# Nanobody mutations against bacterial methionine–tRNA ligase

Target, methionine–tRNA ligase: MNVEFEDLQKLEIRAGTIVLCENVKDSDKLLRLKVDFGGGETRTVFTGMAKWYKPKDLEGMQTIFLINIKPRKMMGEESRGMILAFDTPNDGKPVFLIPKDNAENGWRLI

Starting nanobody (both chains are numbered sequentially): QVQLQESGGGLVQAGGSLRLSCAASGSISSKLVMGWYRQAPGKQREFVAISDGDKTGTAGSVKGRFTISRDNAKNTVYLQMNSLEPEDTAVYYCNVDQNARQYWGQGTQVTVSA

Here is the predicted structure of the unmutated complex.
Amino acid sequence: MNVEFEDLQKLEIRAGTIVLCENVKDSDKLLRLKVDFGGGETRTVFTGMAKWYKPKDLEGMQTIFLINIKPRKMMGEESRGMILAFDTPNDGKPVFLIPKDNAENGWRLI
Amino acid sequence: QVQLQESGGGLVQAGGSLRLSCAASGSISSKLVMGWYRQAPGKQREFVAISDGDKTGTAGSVKGRFTISRDNAKNTVYLQMNSLEPEDTAVYYCNVDQNARQYWGQGTQVTVSA
């Protein structure tokens, strides 16, 4: 099914840098991220990547996030974004996208 | 209703050190996240360091030179800035994130001369 250019524009996908990452107590699946989106905007984002990634693998990484996704409450705290990655076959390790050259945090995709 | 009081800015020669402090007061919760940001002329405010519980994070550009620390009894966060470079010249802002609300200090000027 084809989409319109305006449909793509509805998604607010922005560069962010993970400034803090930690395993979540009582969860084998969640990582808790603090993500800097530039201009002083920092958000908490949860992701189900703990099976494949340790906190030190993600801290300092600049990648892309969908930031206008509906917030979800996770482990008593609000998650305000979704980290984006390539899915892989057979429940394999997701693969992150990084800018080829460093971007400024907060820059919008497209 | 959180108030932030920053101090410690000033003029310093390259290679020097400064220590910034920021005390939070008012309606303080047990889940207080504190941090430092900076803004150079013509640039966006950028992340410097964060203290969240027992964990800290530091921007890559200042890692190894700047250290964040915290006195939880006083709700005070510190930024020890060593090996300062002219590129560190900026207004430094204290930030508090509490209950998904962010509070900002008025900023303290740090100027690093060559």
């Amino acid at each position: 099914m084809n989409v319109e250019f305006e449909d793509l524009q509805k998604l607010e996908i922005r560069a962010g840098t993970i400034v803090l990452c930690e395993n979540v107590k009582d969860s084998d699946k969640l990582l808790r991220l603090k993500v800097d989106f530039g201009g002083g905007e920092t958000r908490t984002v949860f992701t189900g990547m703990a099976k494949w990634y340790k906190p030190k693998d993600l801290e300092g990484m600049q990648t892309i996030f969908l930031i206008n996704i509906k917030p979800r409450k996770m482990m008593g705290e609000e998650s305000r974004g979704m980290i984006l990655a390539f899915d892989t076959p057979n429940d394999g390790k997701p693969v992150f996208l990084i800018p080829k050259d460093n971007a400024e945090n907060g820059w919008r995709l497209i | 209703q959180v108030q932030l009081q920053e101090s410690g800015g000033g003029l310093v020669q390259a290679g020097g050190s400064l220590r910034l402090s920021c005390a939070a007061s008012g309606s303080i919760s047990s889940k207080l996240v504190m941090g430092w940001y900076r803004q150079a002329p013509g640039k966006q405010r950028e992340f410097v360091a964060i203290s969240d519980g027992d964990k800290t994070g530091t921007a890559g550009s200042v890692k190894g030179r700047f250290t964040i620390s915290r006195d939880n009894a006083k709700n005070t966060v510190y930024l020890q800035m060593n090996s300062l470079e002219p590129e560190d010249t900026a207004v430094y802002y204290c930030n508090v994130d509490q209950n998904a609300r962010q509070y900002w200090g008025q900023g303290t000027q740090v100027t690093v001369s060559a």

All structures and outcomes are computed, so each statement about binding is a prediction from a modeled interface, not a measurement.

## Step 1: T56->E and D97->E

In the starting nanobody, the initial reference, CDR2 residue T56 grazes target L20, and CDR3 residue D97 lightly touches target K34 and T42. Changing both to glutamate is predicted to impair binding. The variant cannot be placed reliably on the target and is discarded. A new charge beside hydrophobic L20 may be unfavorable, but the two effects cannot be separated.

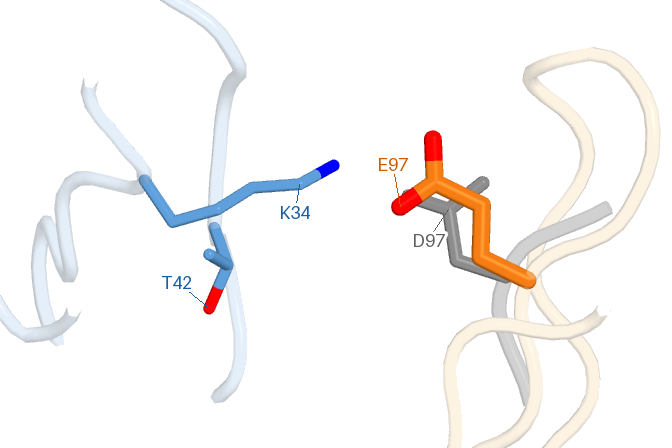
D97->E overlaid on the reference pose near target K34 and T42, with the old side chain gray, the new one orange and target residues blue. Each close-up shows one of several predicted models, with close polar atoms joined by dashes; a bond that most other predictions lack is treated as absent in the text.

## Step 2: I50->Y and Q102->S

I50 in CDR2 rests against target K34, while Q102 in CDR3 hydrogen-bonds to the target backbone at T42. The pair gives a large predicted loss, with no dependable binding geometry. Tyrosine may be too bulky for the isoleucine site, and serine may be too short to reach T42.

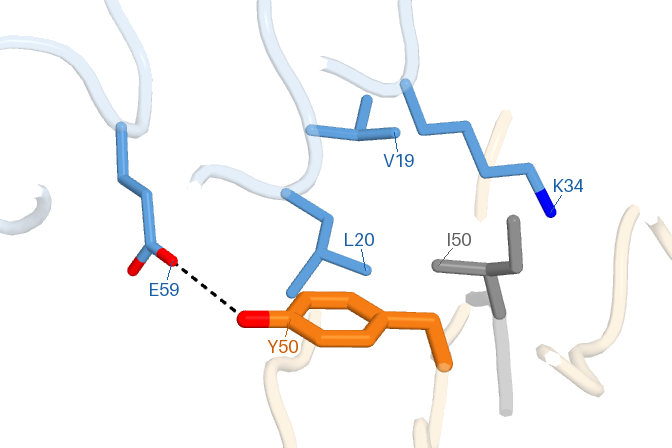
I50->Y with target V19, L20, K34 and E59.

## Step 3: I50->S and T56->I

These CDR2 mutations replace the residue lying against target K34 and the one skimming target L20. Predicted affinity decreases sharply, and the docking becomes uncertain. Serine removes most of the nonpolar surface at position 50, a possible cost that a more hydrophobic position 56 does not appear to offset.

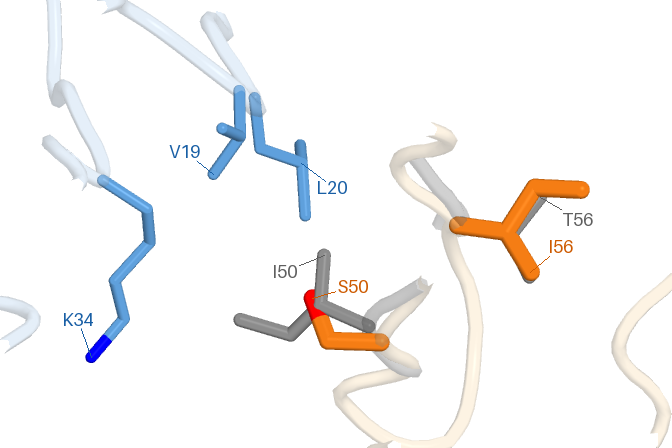
I50->S and T56->I overlaid on the reference pose near target V19, L20 and K34.

## Step 4: T56->S and G57->T

Nanobody T56 and G57 make only marginal contact with target L20 and V19, respectively. The variant underperforms badly in silico and has no well-defined pose. Such light contacts do not explain the result, although glycine may permit a backbone shape or close approach that threonine cannot.

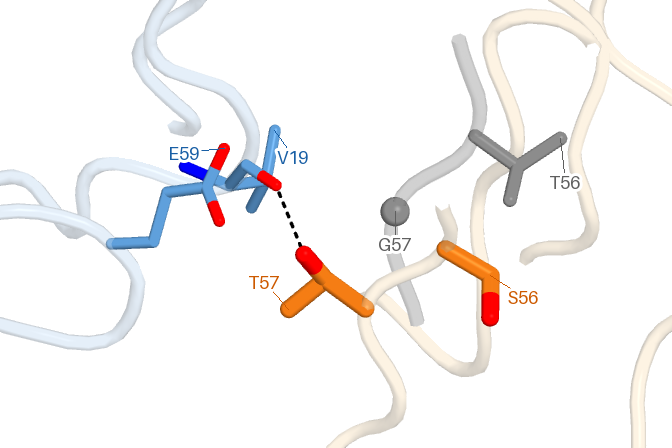
G57->T and T56->S with target V19 and E59.

## Step 5: D97->E and A100->S

In CDR3, D97 sits at the edge of contact with target K34 and T42, and A100 has no stable partner. This combination is predicted to improve binding and becomes the reference. E97 forms a salt bridge with K34, plausibly helped by its longer reach, and S100 brushes target E78. Because step 1 also contains D97->E, the different outcomes suggest that T56->E is harmful, A100->S is helpful, or both.

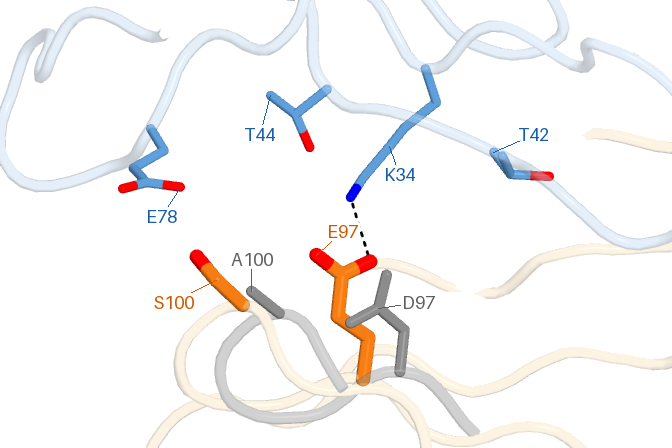
D97->E and A100->S with target K34, T42, T44 and E78.

## Step 6: G57->D and S100->P

CDR2 residue G57 just reaches target V19, and CDR3 residue S100 just reaches target E78. The result is a large predicted loss, without a reliable pose. Aspartate brings bulk and charge toward a hydrophobic residue, while proline constrains the loop and removes a hydroxyl. Either could be responsible.

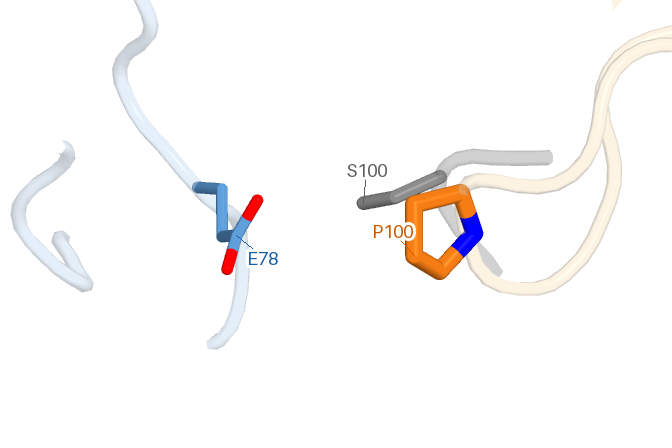
S100->P overlaid on the reference pose near target E78.

## Step 7: D52->E and E97->H

D52 in CDR2 forms a salt bridge with target R32 but lies near the like-charged target E22. Nanobody E97 pairs with target K34. The variant is predicted to bind more weakly and is not kept.

E52 retains both the R32 bridge and the unfavorable proximity to E22, whereas H97 only grazes target T42. Nanobody I50 and K55 gain packing against target V19 and E22, respectively, but framework R45 loses its packing and backbone hydrogen bond with target G40. Losing the K34 salt bridge is a likely contributor.

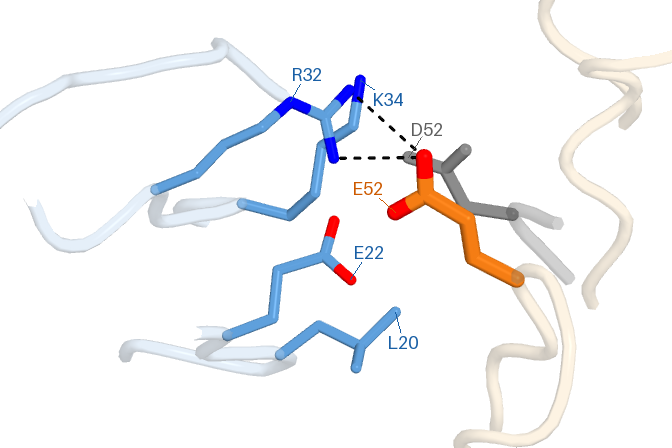
D52->E with target L20, E22, R32 and K34.

## Step 8: K55->I and S100->R

K55 in CDR2 lies against target L20, and S100 in CDR3 lightly contacts target E78. Predicted affinity decreases markedly, and the complex is too uncertain to assign contacts. Isoleucine beside leucine and arginine beside glutamate both look complementary, but matching chemistry may count for little if the new shapes do not fit.

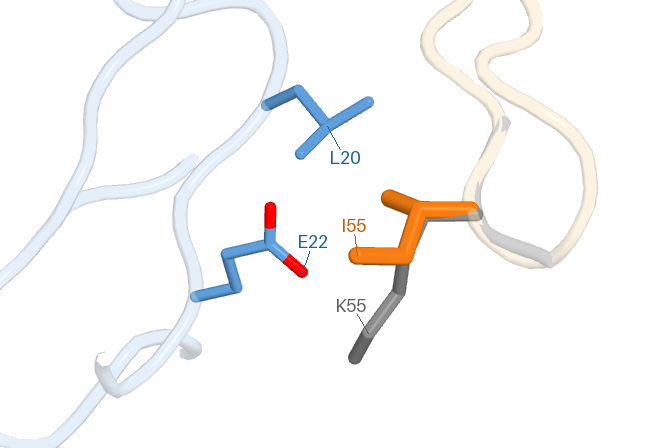
K55->I overlaid on the reference pose near target L20 and E22.

## Step 9: I50->T and S100->N

Nanobody I50 leans on target K34, and S100 skims target E78. The double mutant is predicted to bind far more weakly, with no settled orientation. Threonine keeps the branching of isoleucine but is smaller and more polar, so it may cover the lysine's hydrocarbon stem less well. Asparagine may also crowd position 100.

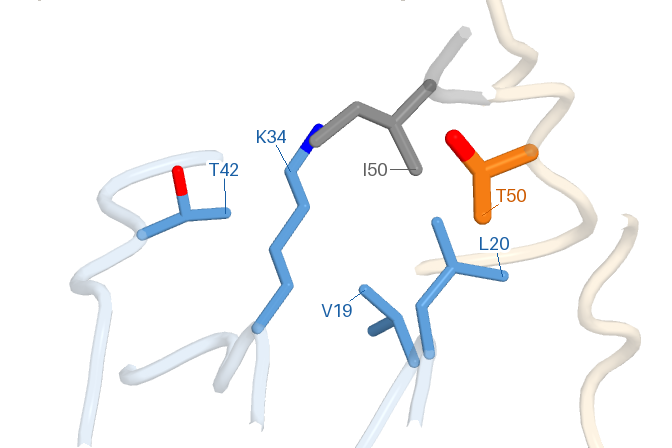
I50->T with target V19, L20, K34 and T42.

## Step 10: D52->Y and S100->R

Nanobody D52 bridges to target R32 beside target E22, while S100 has only its slight contact with target E78. The mutations are predicted to impair binding severely and leave the pose unresolved. Tyrosine cannot form a salt bridge with either charged neighbor. S100->R, shared with step 8, is an equally plausible cause.

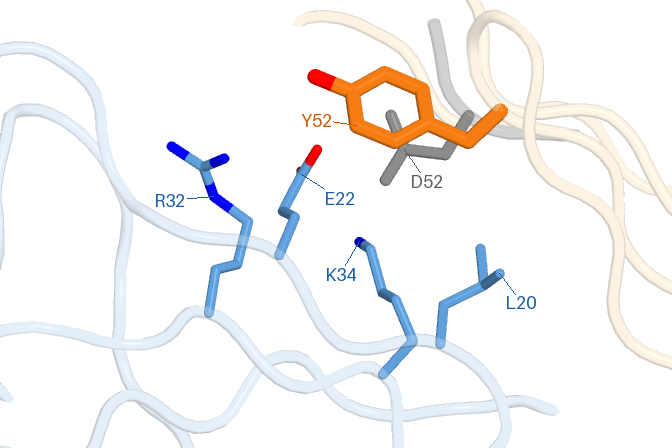
D52->Y with target L20, E22, R32 and K34.

## Step 11: V33->I and S100->F

V33 in CDR1 makes no persistent target contact, and S100 in CDR3 sits just within reach of target E78. A large predicted loss follows, and no trustworthy complex emerges. Phenylalanine may be poorly suited to this acidic stretch of the target, although a cost from enlarging position 33 cannot be excluded.

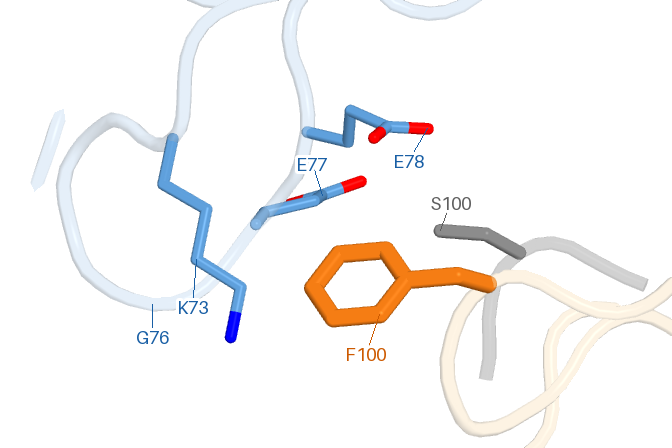
S100->F with target K73, G76, E77 and E78.

## Step 12: I50->T and S100->P

These mutations again replace the nanobody residues contacting target K34 and E78. The variant strongly underperforms in silico, and its placement is uncertain. Both substitutions have already accompanied large predicted losses with other partners, which casts suspicion on each without isolating either.

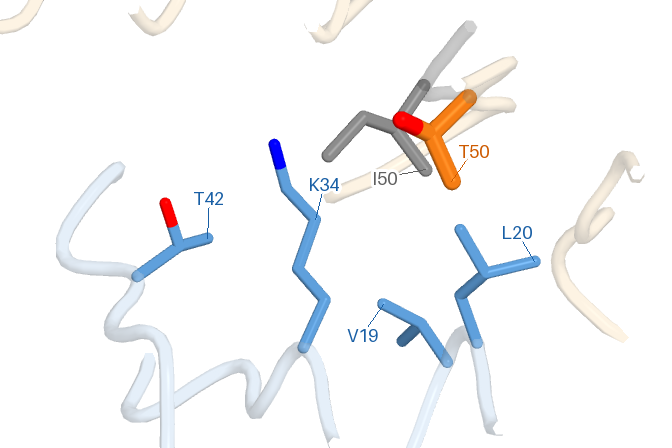
I50->T with target V19, L20, K34 and T42.

## Step 13: V33->T and Q102->H

Nanobody V33 has no steady partner, whereas Q102 hydrogen-bonds to the backbone of target T42. Predicted affinity increases, and both mutations join E97 and S100 in the reference.

T33 now lightly contacts target R32 and K34, and H102 packs against target E41. In the framework, Y37 gains packing with E41 and a hydrogen bond to the T42 backbone, and F47 gains contact with T42, while R45 loses packing with target G40. The gain may reflect closer seating around E41 and T42, but neither mutation can be credited alone.

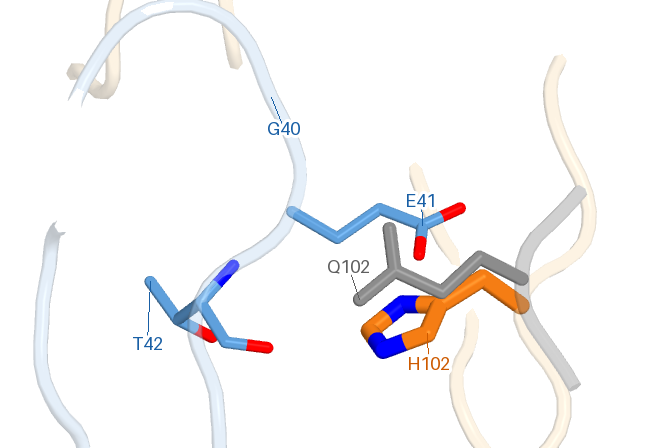
Q102->H with target G40, E41 and T42.

## Step 14: D52->G and E97->F

Nanobody D52 and E97 form salt bridges with target R32 and K34, respectively, with D52 also close to target E22. Replacing both gives a large predicted loss and no credible pose. Glycine relieves the repulsion from E22, but neither new residue offers a charge, which probably leaves this charged surface poorly matched.

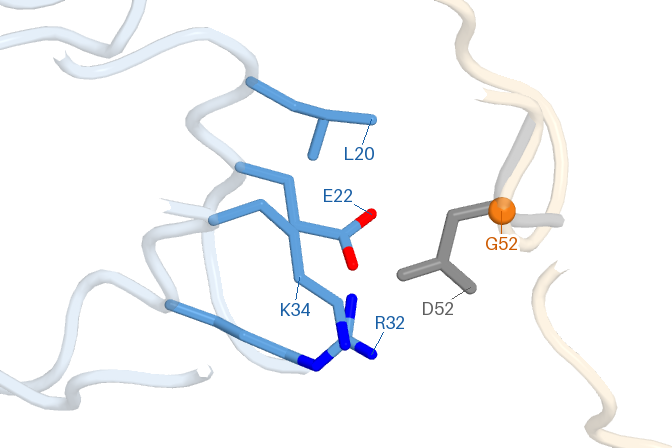
D52->G overlaid on the reference pose near target L20, E22, R32 and K34.

## Step 15: I50->F and E97->Y

Both original nanobody residues engage target K34, I50 through packing and E97 through a salt bridge. The aromatic pair is predicted to bind much more weakly, and its position on the target is ill-defined. Rings can interact favorably with lysine, but here they may crowd the site while giving up the ion pair.

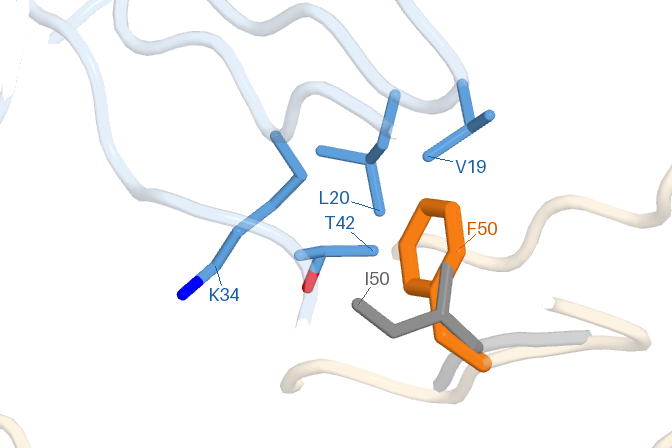
I50->F overlaid on the reference pose near target V19, L20, K34 and T42.

## Step 16: D52->K and E97->D

Nanobody D52 is attracted to target R32 and repelled by target E22, while E97 bridges to target K34. The variant outperforms the reference in silico and replaces it.

K52 packs against E22 and forms a salt bridge with it, although it now lies near the like-charged R32. D97, the starting residue restored, keeps the K34 bridge despite approaching acidic target E77, so glutamate's extra length is not required in this background. Nanobody R45 trades a backbone hydrogen bond with target G39 for packing and a hydrogen bond at G40. I50 gains contact with target V19, and W104 loses a hydrogen bond to target E41. E22 may be the better partner for position 52, though the charge reversal is not tested alone.

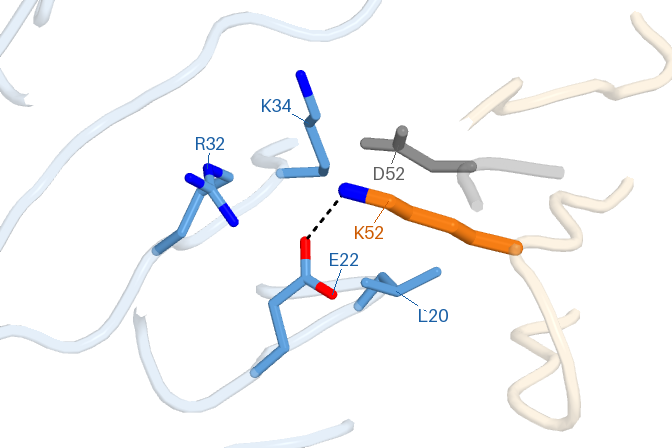
D52->K with target L20, E22, R32 and K34.

## Step 17: D97->L and N99->I

In CDR3, D97 pairs with target K34 near target E77, and N99 grazes E77. Predicted affinity decreases steeply, no reliable pose remains, and the variant is discarded. Two hydrophobic side chains probably suit this charged patch poorly, and leucine cannot maintain the K34 salt bridge.

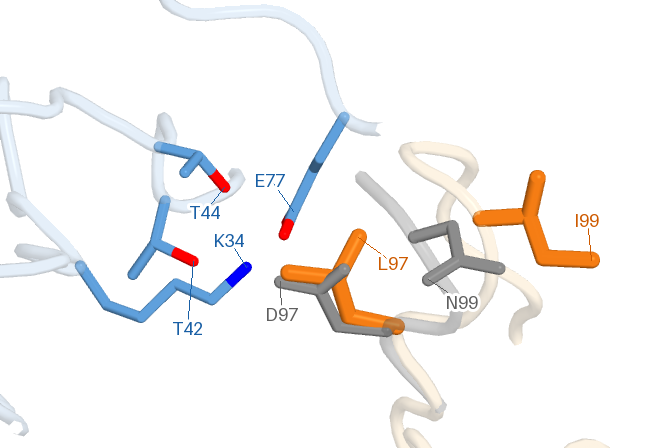
D97->L and N99->I overlaid on the reference pose near target K34, T42, T44 and E77.

## Resulting design

The best design is that of step 16, which differs from the start by V33->T, D52->K, A100->S and Q102->H. It is predicted to bind far more tightly than the starting nanobody, and its modeled interface carries moderate confidence.

Final sequence: QVQLQESGGGLVQAGGSLRLSCAASGSISSKLTMGWYRQAPGKQREFVAISKGDKTGTAGSVKGRFTISRDNAKNTVYLQMNSLEPEDTAVYYCNVDQNSRHYWGQGTQVTVSA

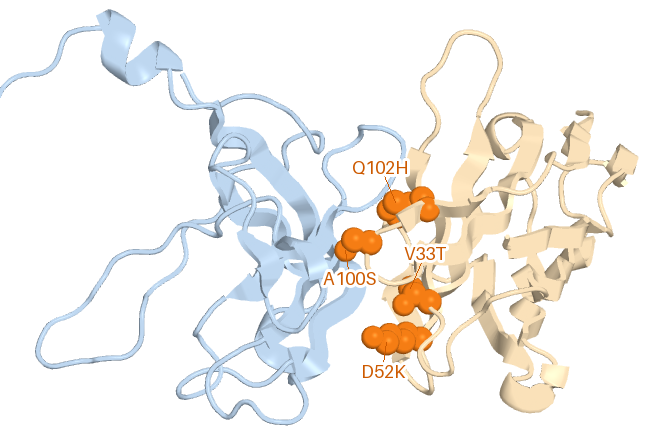
The whole final complex, with the target pale blue, the nanobody pale orange and side chains that differ from the start as orange spheres.

## What the predictions favor

The predictions favor a medium-sized aliphatic residue at nanobody position 50, where isoleucine contacts target V19, L20 and K34, and an acid at 97 to pair with K34. Lysine is favored at 52, facing target E22. K55 also contacts L20 and E22, hydrogen-bonds to the backbone of target C21 and forms a salt bridge with target E59.

Small polar residues appear suitable at nanobody positions 33 and 100, with S100 hydrogen-bonding to target T44 and E77 in the final model. Histidine at 102 combines packing against target E41 with a hydrogen bond to the T42 backbone. The unmutated framework also carries much of the interface: Y37, R45 and W104 engage the target segment from G40 to T42, and F47 covers target V19, D36 and T42.

The predictions argue against aromatic or small polar residues at 50, nonacidic residues at 97, proline or larger side chains at 100, and the replacements tried at 55, 56 and 57. Every mutation is tested as part of a pair, so these preferences remain inferences.